User: This starting antibody Fv is meant to bind an AMP-binding enzyme C-terminal domain-containing protein from Nonomuraea.

Starting design: VH: QVQLVQSGAEVKKPGASVKVSCKAFGYTFTSYRIHWVRQAPGQGLEWVGWINPNSGYTNYAQKFQGRVTMTRDTSISTAYMELSRLRSDDTAVYYCAREYLPASTLDIWGQGTMVTVSS VL: DIQMTQSPSSVSASVGDRVTIACRASESISLELNWYQQRPGKAPQLLIYAATRLHSGVPSRFSGSGSGTDFTLTINSLQPEDFATYYCQQYDSSPLTFGGGTKLEIK

Target: MVIQLTMRQAHGLPLPASPVDGIRIMALLPAGWHKDLAQATGAIVIRVRPDEPLTSAQVGERVREILASPEVDRWELVGCHRLVTRNAREDDR

In silico complex, binder last:
């Protein structure tokens, strides 16, 4: 199961010029999750596969708690959706 | 105050089982995974596994698969680790620790439970 | 499994010294590394997470650096309470693994 996370800056903050914040968010995600930084400028898009059975709502709740961290609290979770499976082998990765 | 309080020391014979408890205080028990980590006398830290107290889902290190069972009772905010078919090299202090969501850090540890396995 | 190698295994130092402890992962773990301090007879305590971030309440004399496979914990101006064993721990993949530890002793 792959879940796509979409994050945007909170209002009034400058647009990011580098992928540093995406990399920071990736390092704060839970242990054992497979993680892929799909977009690092403008919005940040990360695709995750949790290492336990979680709903997209549960994943979203954990990510919002992580985004409360001071180093990344300029970012707001605006999308948290399960991706439709077309190839189970690729989704397992 | 946030803390984890573990059950007391155990002395067991080879082949027996032990069940260690870990009671959580001062936070929402079901919100964070509980890890178990052991330390043989004079040795380093070894990860045993974790339990998600909300779902009961578990993940064990391969070394312990088939011998360890982690459970919880959410009504008393308590996690348990049971290790069966004990042998002398299972002698260790067993810690429970709470996983903090950013970076999966083990931010709060129990005081440890010494388990001694001897004939 | 990702193996974590710490060096040195022990170090003797005096109050006021600067100490550097190394941790190497057997494969890249990006920034997914934590550091713990364990005082004798006590449970480990979190010092640093995500390779470089100080946990709440940790003195600024502690710092972490590195990414990929090579990581460093630095303690500036050692204090008496810093004499302990230090462990790195990766959380990139299961099973979670710790380094063998570095014992910091008073000289």
């Amino acid at each position: 199961m792959v879940i796509q996370l979409t994050m945007r800056q909170a209002h009034g903050l400058p647009l990011p010029a580098s992928p540093v914040d995406g990399i920071r968010i990736m390092a704060l995600l839970p242990a054992g999750w497979h993680k892929d930084l799909a977009q690092a400028t403008g919005a940040i898009v990360i695709r995750v596969r949790p290492d336990e059975p979680l709903t997209s709502a549960q994943v979203g709740e954990r990510v919002r708690e992580i985004l409360a961290s001071p180093e990344v609290d300029r970012w707001e979770l605006v999308g948290c959706h399960r991706l439709v499976t077309r190839n189970a082998r690729e989704d397992d990765r | 105050q946030v803390q984890l309080v573990q059950s007391g020391a155990e002395v067991k014979k080879p082949g027996a089982s032990v069940k260690v408890s870990c009671k959580a205080f001062g936070y929402t028990f079901t919100s964070y995974r509980i890890h178990w980590v052991r330390q043989a006398p004079g040795q380093g830290l070894e990860w045993v596994g974790w339990i998600n107290p909300n779902s009961g889902y578990t993940n064990y290190a391969q070394k312990f698969q088939g011998r360890v069972t982690m459970t919880r009772d959410t009504s008393i905010s308590t996690a348990y680790m049971e290790l069966s078919r004990l042998r002398s090299d299972d002698t260790a202090v067993y810690y429970c620790a709470r996983e903090y969501l950013p970076a999966s850090t083990l931010d709060i540890w129990g005081q440890g439970t010494m388990v001694t396995v001897s004939s | 499994d990702i193996q974590m190698t710490q060096s040195p295994s022990s170090v003797s130092a005096s109050v006021g010294d600067r100490v550097t402890i190394a941790c190497r992962a057997s494969e890249s773990i990006s920034l997914e590394l934590n550091w713990y301090q364990q005082r004798p007879g006590k449970a480990p305590q979190l010092l640093i997470y995500a390779a470089t971030r100080l946990h709440s309440g940790v003195p600024s004399r502690f710092s972490g650096s590195g990414s990929g496979t090579d990581f460093t914990l630095t303690i500036n101006s050692l204090q008496p309470e810093d004499f302990a064993t230090y462990y790195c721990q990766q959380y990139d993949s299961s099973p979670l693994t710790f380094g063998g530890g570095t014992k910091l002793e008073i000289k």

How does it sit?

Model: All structures and binding effects here come from computation, not experiment. Numbering runs sequentially along each chain.

Centrally, heavy-chain A103 and S104 hydrogen-bond to the backbone of target L28 and A31, while heavy-chain L101 rests against helical target residues R62 and E65. Heavy-chain R33, W50, N52 and Y57 gather around an acidic target loop, D51 to P53. The light chain meets target A27, L28, A31, K35 and E71.

User: Will heavy-chain Y32R with light-chain R53Y let the binder engage the target more strongly?

Model: Yes, more strongly, by prediction. In CDR-H1, the tyrosine only grazes target E65, whereas arginine forms a salt bridge with it. In CDR-L2, the old arginine bridges to target E71 but lies near the similarly charged target R24; tyrosine instead lies against target L28 and E71.

Elsewhere, heavy-chain R33 loses its hydrogen bond to target A31, and heavy-chain A103 its packing against target L28. The new charge pair, reduced repulsion or both may outweigh these losses. This mutant becomes the incumbent, the design that further mutations build on.

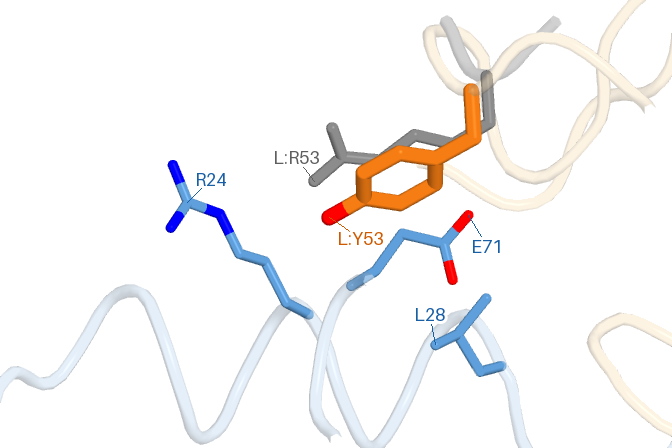
Light-chain R53Y, with the old side chain gray, the new one orange, and target R24, L28 and E71 blue. The close-ups each come from a single predicted structure, whose polar contacts are dashed; the text follows the consensus of the predictions, so the two can differ.

User: Assume heavy-chain N52R and light-chain Y53H are introduced. Is binding predicted to drop?

Model: Yes, it is predicted to drop sharply. Heavy-chain N52, in CDR-H2, hydrogen-bonds to target E52. Arginine offers a complementary charge but may be too long, while histidine offers target L28 and E71 a smaller ring. The mutant has no reliable bound structure, so these are guesses.

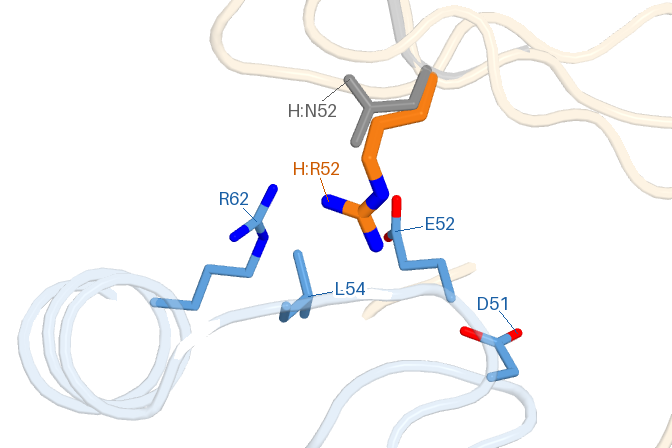
Heavy-chain N52R overlaid on the incumbent's pose, near target D51, E52, L54 and R62.

User: Evaluate heavy-chain Y57F with light-chain Y53E: better binder, worse binder, or equivalent?

Model: A worse binder, as modelled. In CDR-H2, phenylalanine preserves tyrosine's packing against target E52 and P53. The light-chain glutamate gives up ring packing and brings negative charge close to target E71, making it the likelier cause, though neither mutation is tested alone.

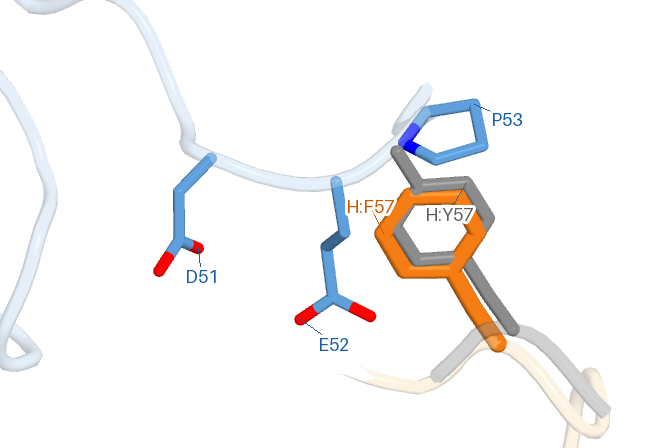
Heavy-chain Y57F beside target D51, E52 and P53.

User: How would you characterise the impact of light-chain Y91T and S93T on the bound state?

Model: It is predicted to be stabilised, and both CDR-L3 mutations join the incumbent. Light-chain T91 still touches target A31, but trades tyrosine's hydrogen bond to the target A27 backbone for a backbone-to-backbone bond with target G32. Light-chain position 93 makes no lasting contact either way.

Heavy-chain L101 and P102 also gain packing against target I66, and heavy-chain A103 regains it against target L28. Perhaps the smaller residue lets neighbouring CDR-H3 settle closer, but the credit belongs to the pair.

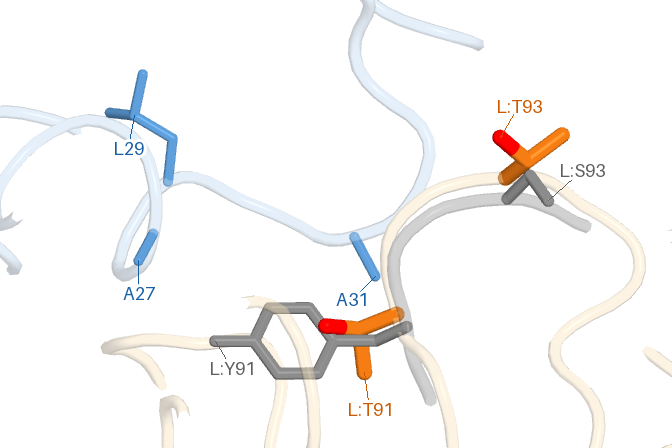
Light-chain Y91T and S93T with target A27, L29 and A31.

User: Will heavy-chain Y57N with light-chain Y53H make the binder engage more strongly?

Model: No, far less strongly, according to the prediction. The heavy-chain tyrosine covers target E52 and P53, and the light-chain one leans on target E71. Smaller polar replacements plausibly weaken both patches, although no dependable pose emerges to show it.

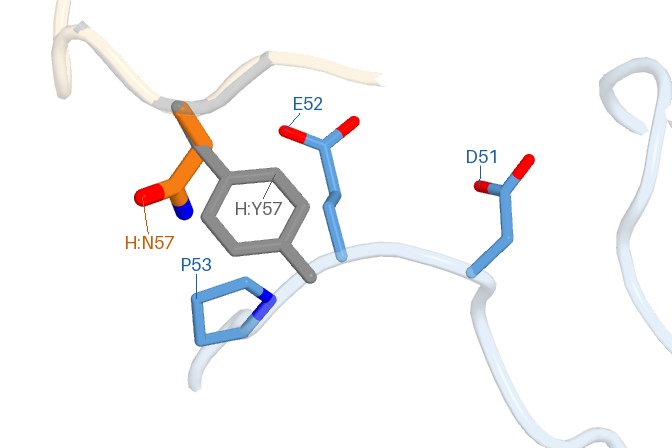
Heavy-chain Y57N placed on the incumbent's pose, with target D51, E52 and P53.

User: Suppose heavy-chain N59M and light-chain L31Y go in. Is binding predicted to drop?

Model: Yes, a steep drop is predicted. Heavy-chain N59 only brushes target D51, while light-chain L31, in CDR-L1, fits against helical target residues I23 and A27. Tyrosine may be too bulky for that nonpolar patch, but the mutant's placement is uncertain.

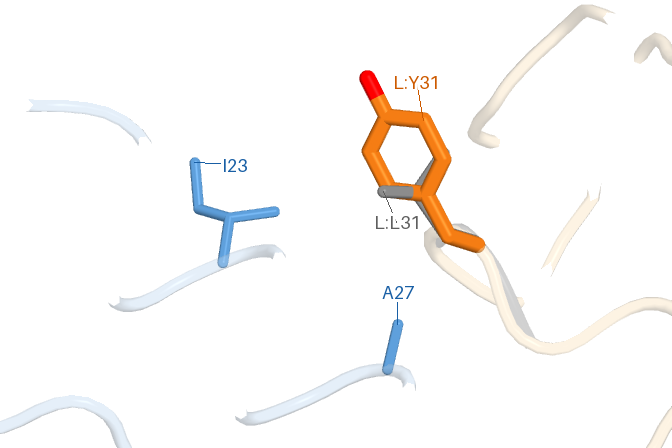
Light-chain L31Y overlaid on the incumbent's pose, beside target I23 and A27.

User: Is heavy-chain P102Y with light-chain E32D better, worse, or equivalent?

Model: A much worse binder, as computed. Heavy-chain P102 touches target I66, and light-chain E32 forms a salt bridge with target K35. Replacing proline could loosen CDR-H3, and the shorter aspartate might not reach the lysine. There is no trustworthy structure to check either idea.

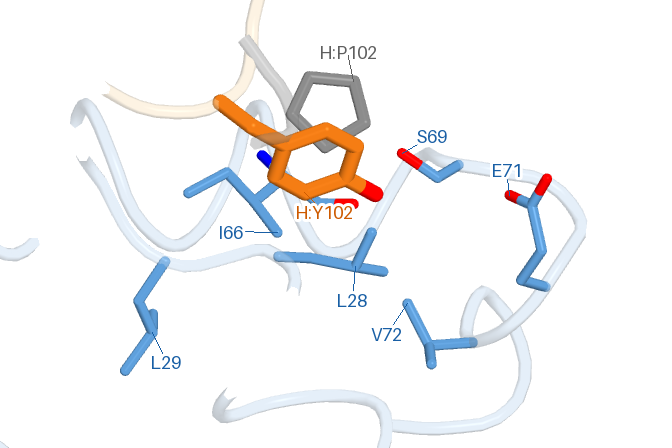
Heavy-chain P102Y set on the incumbent's pose, among target L28, L29, I66, S69, E71 and V72.

User: What do light-chain E32V and L96I do to the bound state?

Model: It is predicted to be greatly destabilised. Valine cannot keep the salt bridge to target K35, and isoleucine changes the branching where light-chain L96 meets target A31. The lost charge seems the larger disturbance, though the new contacts are unresolved.

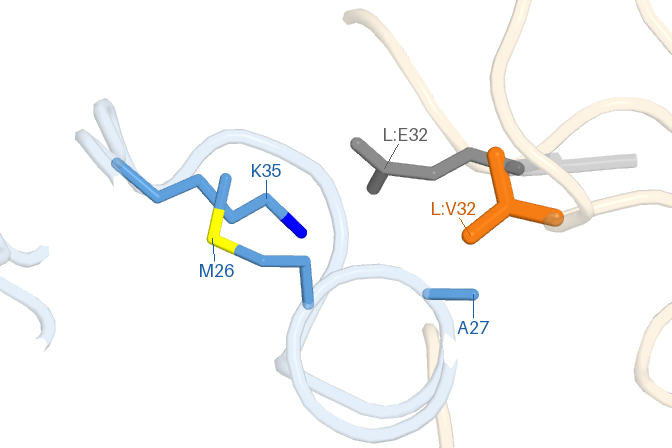
Light-chain E32V with target M26, A27 and K35.

User: Will heavy-chain S104G with light-chain D92M strengthen engagement?

Model: No, much weaker engagement is expected, with no settled pose. Heavy-chain S104 touches target A31 and hydrogen-bonds to its backbone; glycine removes the hydroxyl and adds flexibility, which may undo that fit. Light-chain D92 only skims target G32 and W33, but methionine could also contribute.

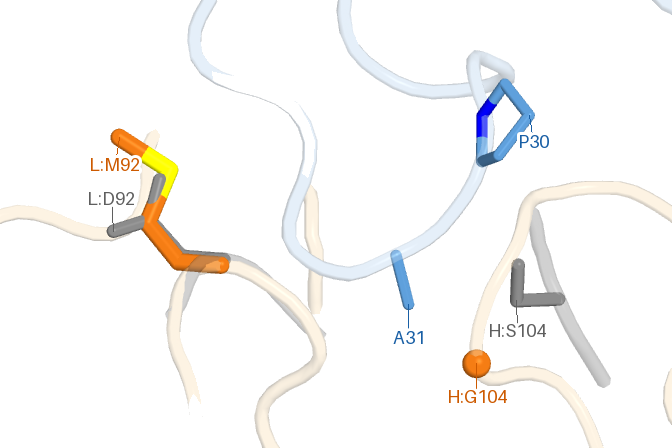
Light-chain D92M and heavy-chain S104G overlaid on the incumbent's pose, with target P30 and A31.

User: Assume heavy-chain R33N and light-chain Y53H are introduced. Does predicted binding fall?

Model: Yes, predicted binding falls a long way. Heavy-chain R33 forms salt bridges with target D51 and E52, which short, neutral asparagine cannot replace. The mutant cannot be placed reliably, and light-chain Y53H appears in other heavy losses too, so either mutation may be responsible.

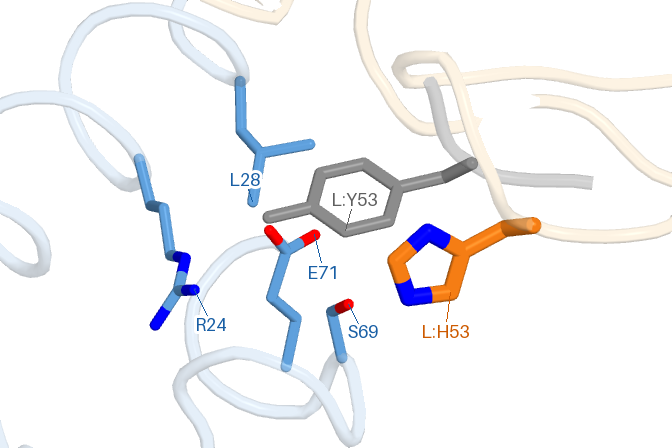
Light-chain Y53H near target R24, L28, S69 and E71.

User: Evaluate heavy-chain R33Y with N59D: better, worse, or equivalent?

Model: Far worse, by prediction. Tyrosine removes the positive charge facing target D51 and E52, while aspartate adds a negative one near target D51. Both seem ill suited to an acidic loop, though no credible pose confirms this.

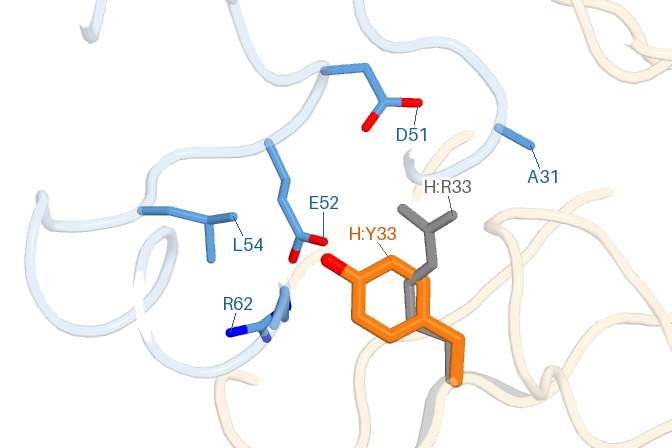
Heavy-chain R33Y placed on the incumbent's pose, near target A31, D51, E52, L54 and R62.

User: How do heavy-chain Y57M and Y100I affect the bound state?

Model: The modelled bound state is severely destabilised, and its geometry is unclear. Flexible methionine may cover target E52 and P53 less well than a flat ring. Heavy-chain Y100 has no persistent target contact, so contacts cannot explain any part it plays.

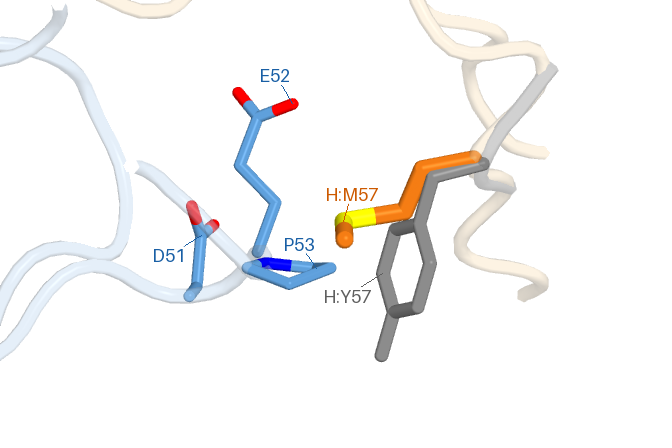
Heavy-chain Y57M set on the incumbent's pose, beside target D51, E52 and P53.

User: Will heavy-chain R33K with light-chain D92F let the binder engage more strongly?

Model: Yes, stronger engagement is predicted, and this mutant becomes the incumbent. Lysine keeps arginine's salt bridges to target D51 and E52, and phenylalanine, like the aspartate before it, hardly reaches target G32 and W33. The contacts therefore do not explain the gain. Set beside the asparagine and tyrosine mutants, however, it suggests that heavy-chain position 33 needs positive charge more than arginine specifically.

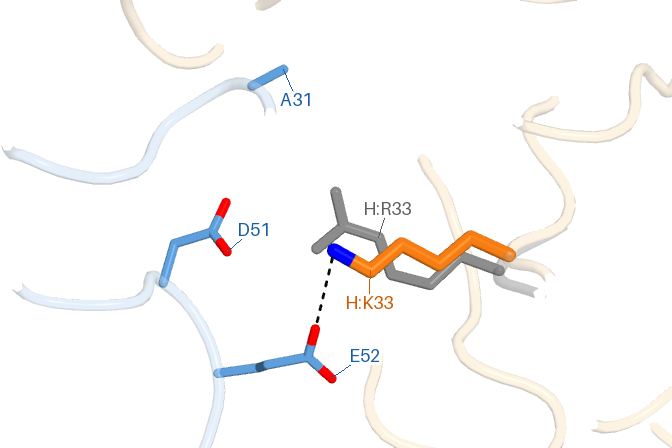
Heavy-chain R33K with target A31, D51 and E52.

User: Suppose heavy-chain N52Y and Y57M are made. Is binding predicted to drop?

Model: Yes, a large drop is predicted. A bulky ring replaces the small amide that hydrogen-bonds to target E52, and the ring lying over target E52 and P53 disappears. This probably spoils the fit of CDR-H2, but the resulting arrangement is uncertain.

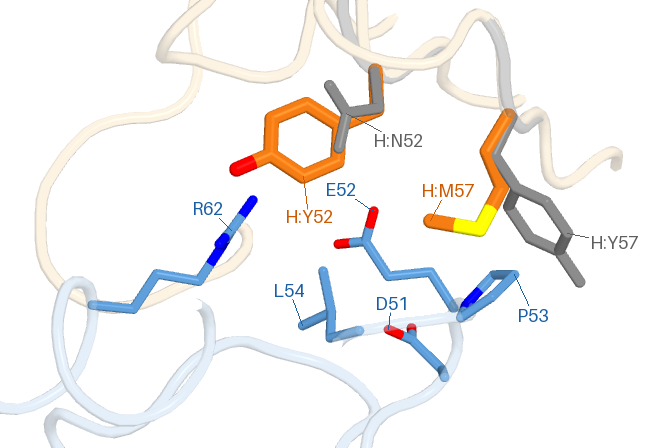
Heavy-chain Y57M and N52Y overlaid on the incumbent's pose, with target D51, E52, P53, L54 and R62.

User: Is heavy-chain L101M with light-chain E32I a better, worse, or equivalent binder?

Model: Much worse, as computed, and without a convincing pose. Methionine may fit target R62, E65 and I66 less snugly than leucine. Isoleucine, like valine earlier, cannot pair with the charge on target K35.

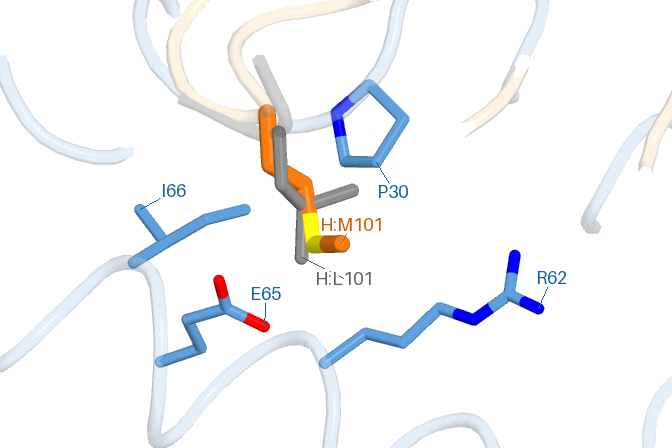
Heavy-chain L101M among target P30, R62, E65 and I66.

User: How would you characterise the impact of heavy-chain Y57V and N59F on the bound state?

Model: It is predicted to be strongly destabilised. Valine probably cannot span target E52 and P53 as tyrosine does, and phenylalanine brings nonpolar bulk near charged target D51. This reasoning rests on the old contacts, since the new ones cannot be assigned.

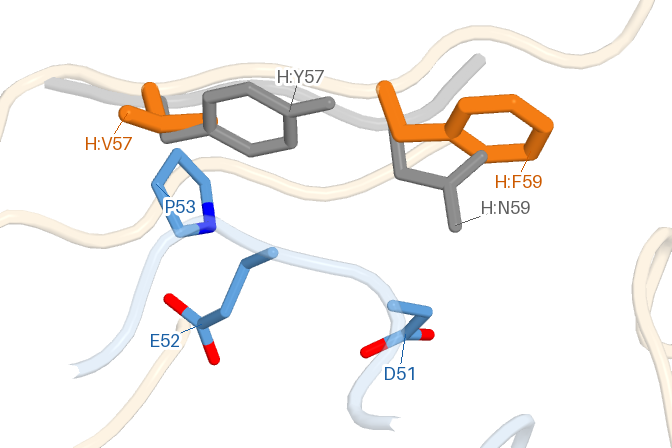
Heavy-chain Y57V and N59F placed on the incumbent's pose, near target D51, E52 and P53.

User: Which design is best overall?

Model: The incumbent carrying heavy-chain Y32R and R33K with light-chain R53Y, Y91T, D92F and S93T. Its interface is modelled with confidence, and its predicted binding is far better than the starting design's.

Final design: VH: QVQLVQSGAEVKKPGASVKVSCKAFGYTFTSRKIHWVRQAPGQGLEWVGWINPNSGYTNYAQKFQGRVTMTRDTSISTAYMELSRLRSDDTAVYYCAREYLPASTLDIWGQGTMVTVSS VL: DIQMTQSPSSVSASVGDRVTIACRASESISLELNWYQQRPGKAPQLLIYAATYLHSGVPSRFSGSGSGTDFTLTINSLQPEDFATYYCQQTFTSPLTFGGGTKLEIK

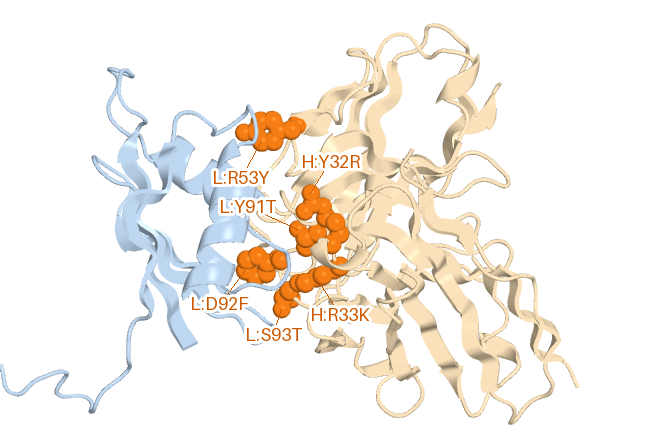
The final complex, with the target pale blue, the binder pale orange, and side chains that differ from the start as orange spheres.

User: What does this target want from a binder?

Model: Because the mutations come in pairs, preferences at single positions are inferences. The predictions favor matched charges: arginine at heavy-chain 32 for target E65, lysine or arginine at heavy-chain 33 for target D51 and E52, and glutamate at light-chain 32 for target K35. They also favor rings at heavy-chain W50 and Y57 and a small hydrogen-bonding residue at heavy-chain N52 around target E52, with light-chain Y49 and Y53 against target E71.

Centrally, they favor compact residues that bond to the target backbone, namely heavy-chain A103 and S104 and light-chain T91. Nonpolar packing surrounds these, from heavy-chain L101 and P102 on target I66, light-chain L31 on target I23 and A27, and light-chain L96 on target A31.

They disfavor removing the charge at heavy-chain 33 or light-chain 32, placing acids beside target D51 or E71, and losing the ring at heavy-chain 57. Histidine at light-chain 53 and extra bulk at heavy-chain 52 or light-chain 31 likewise appear only in mutants predicted to bind far worse.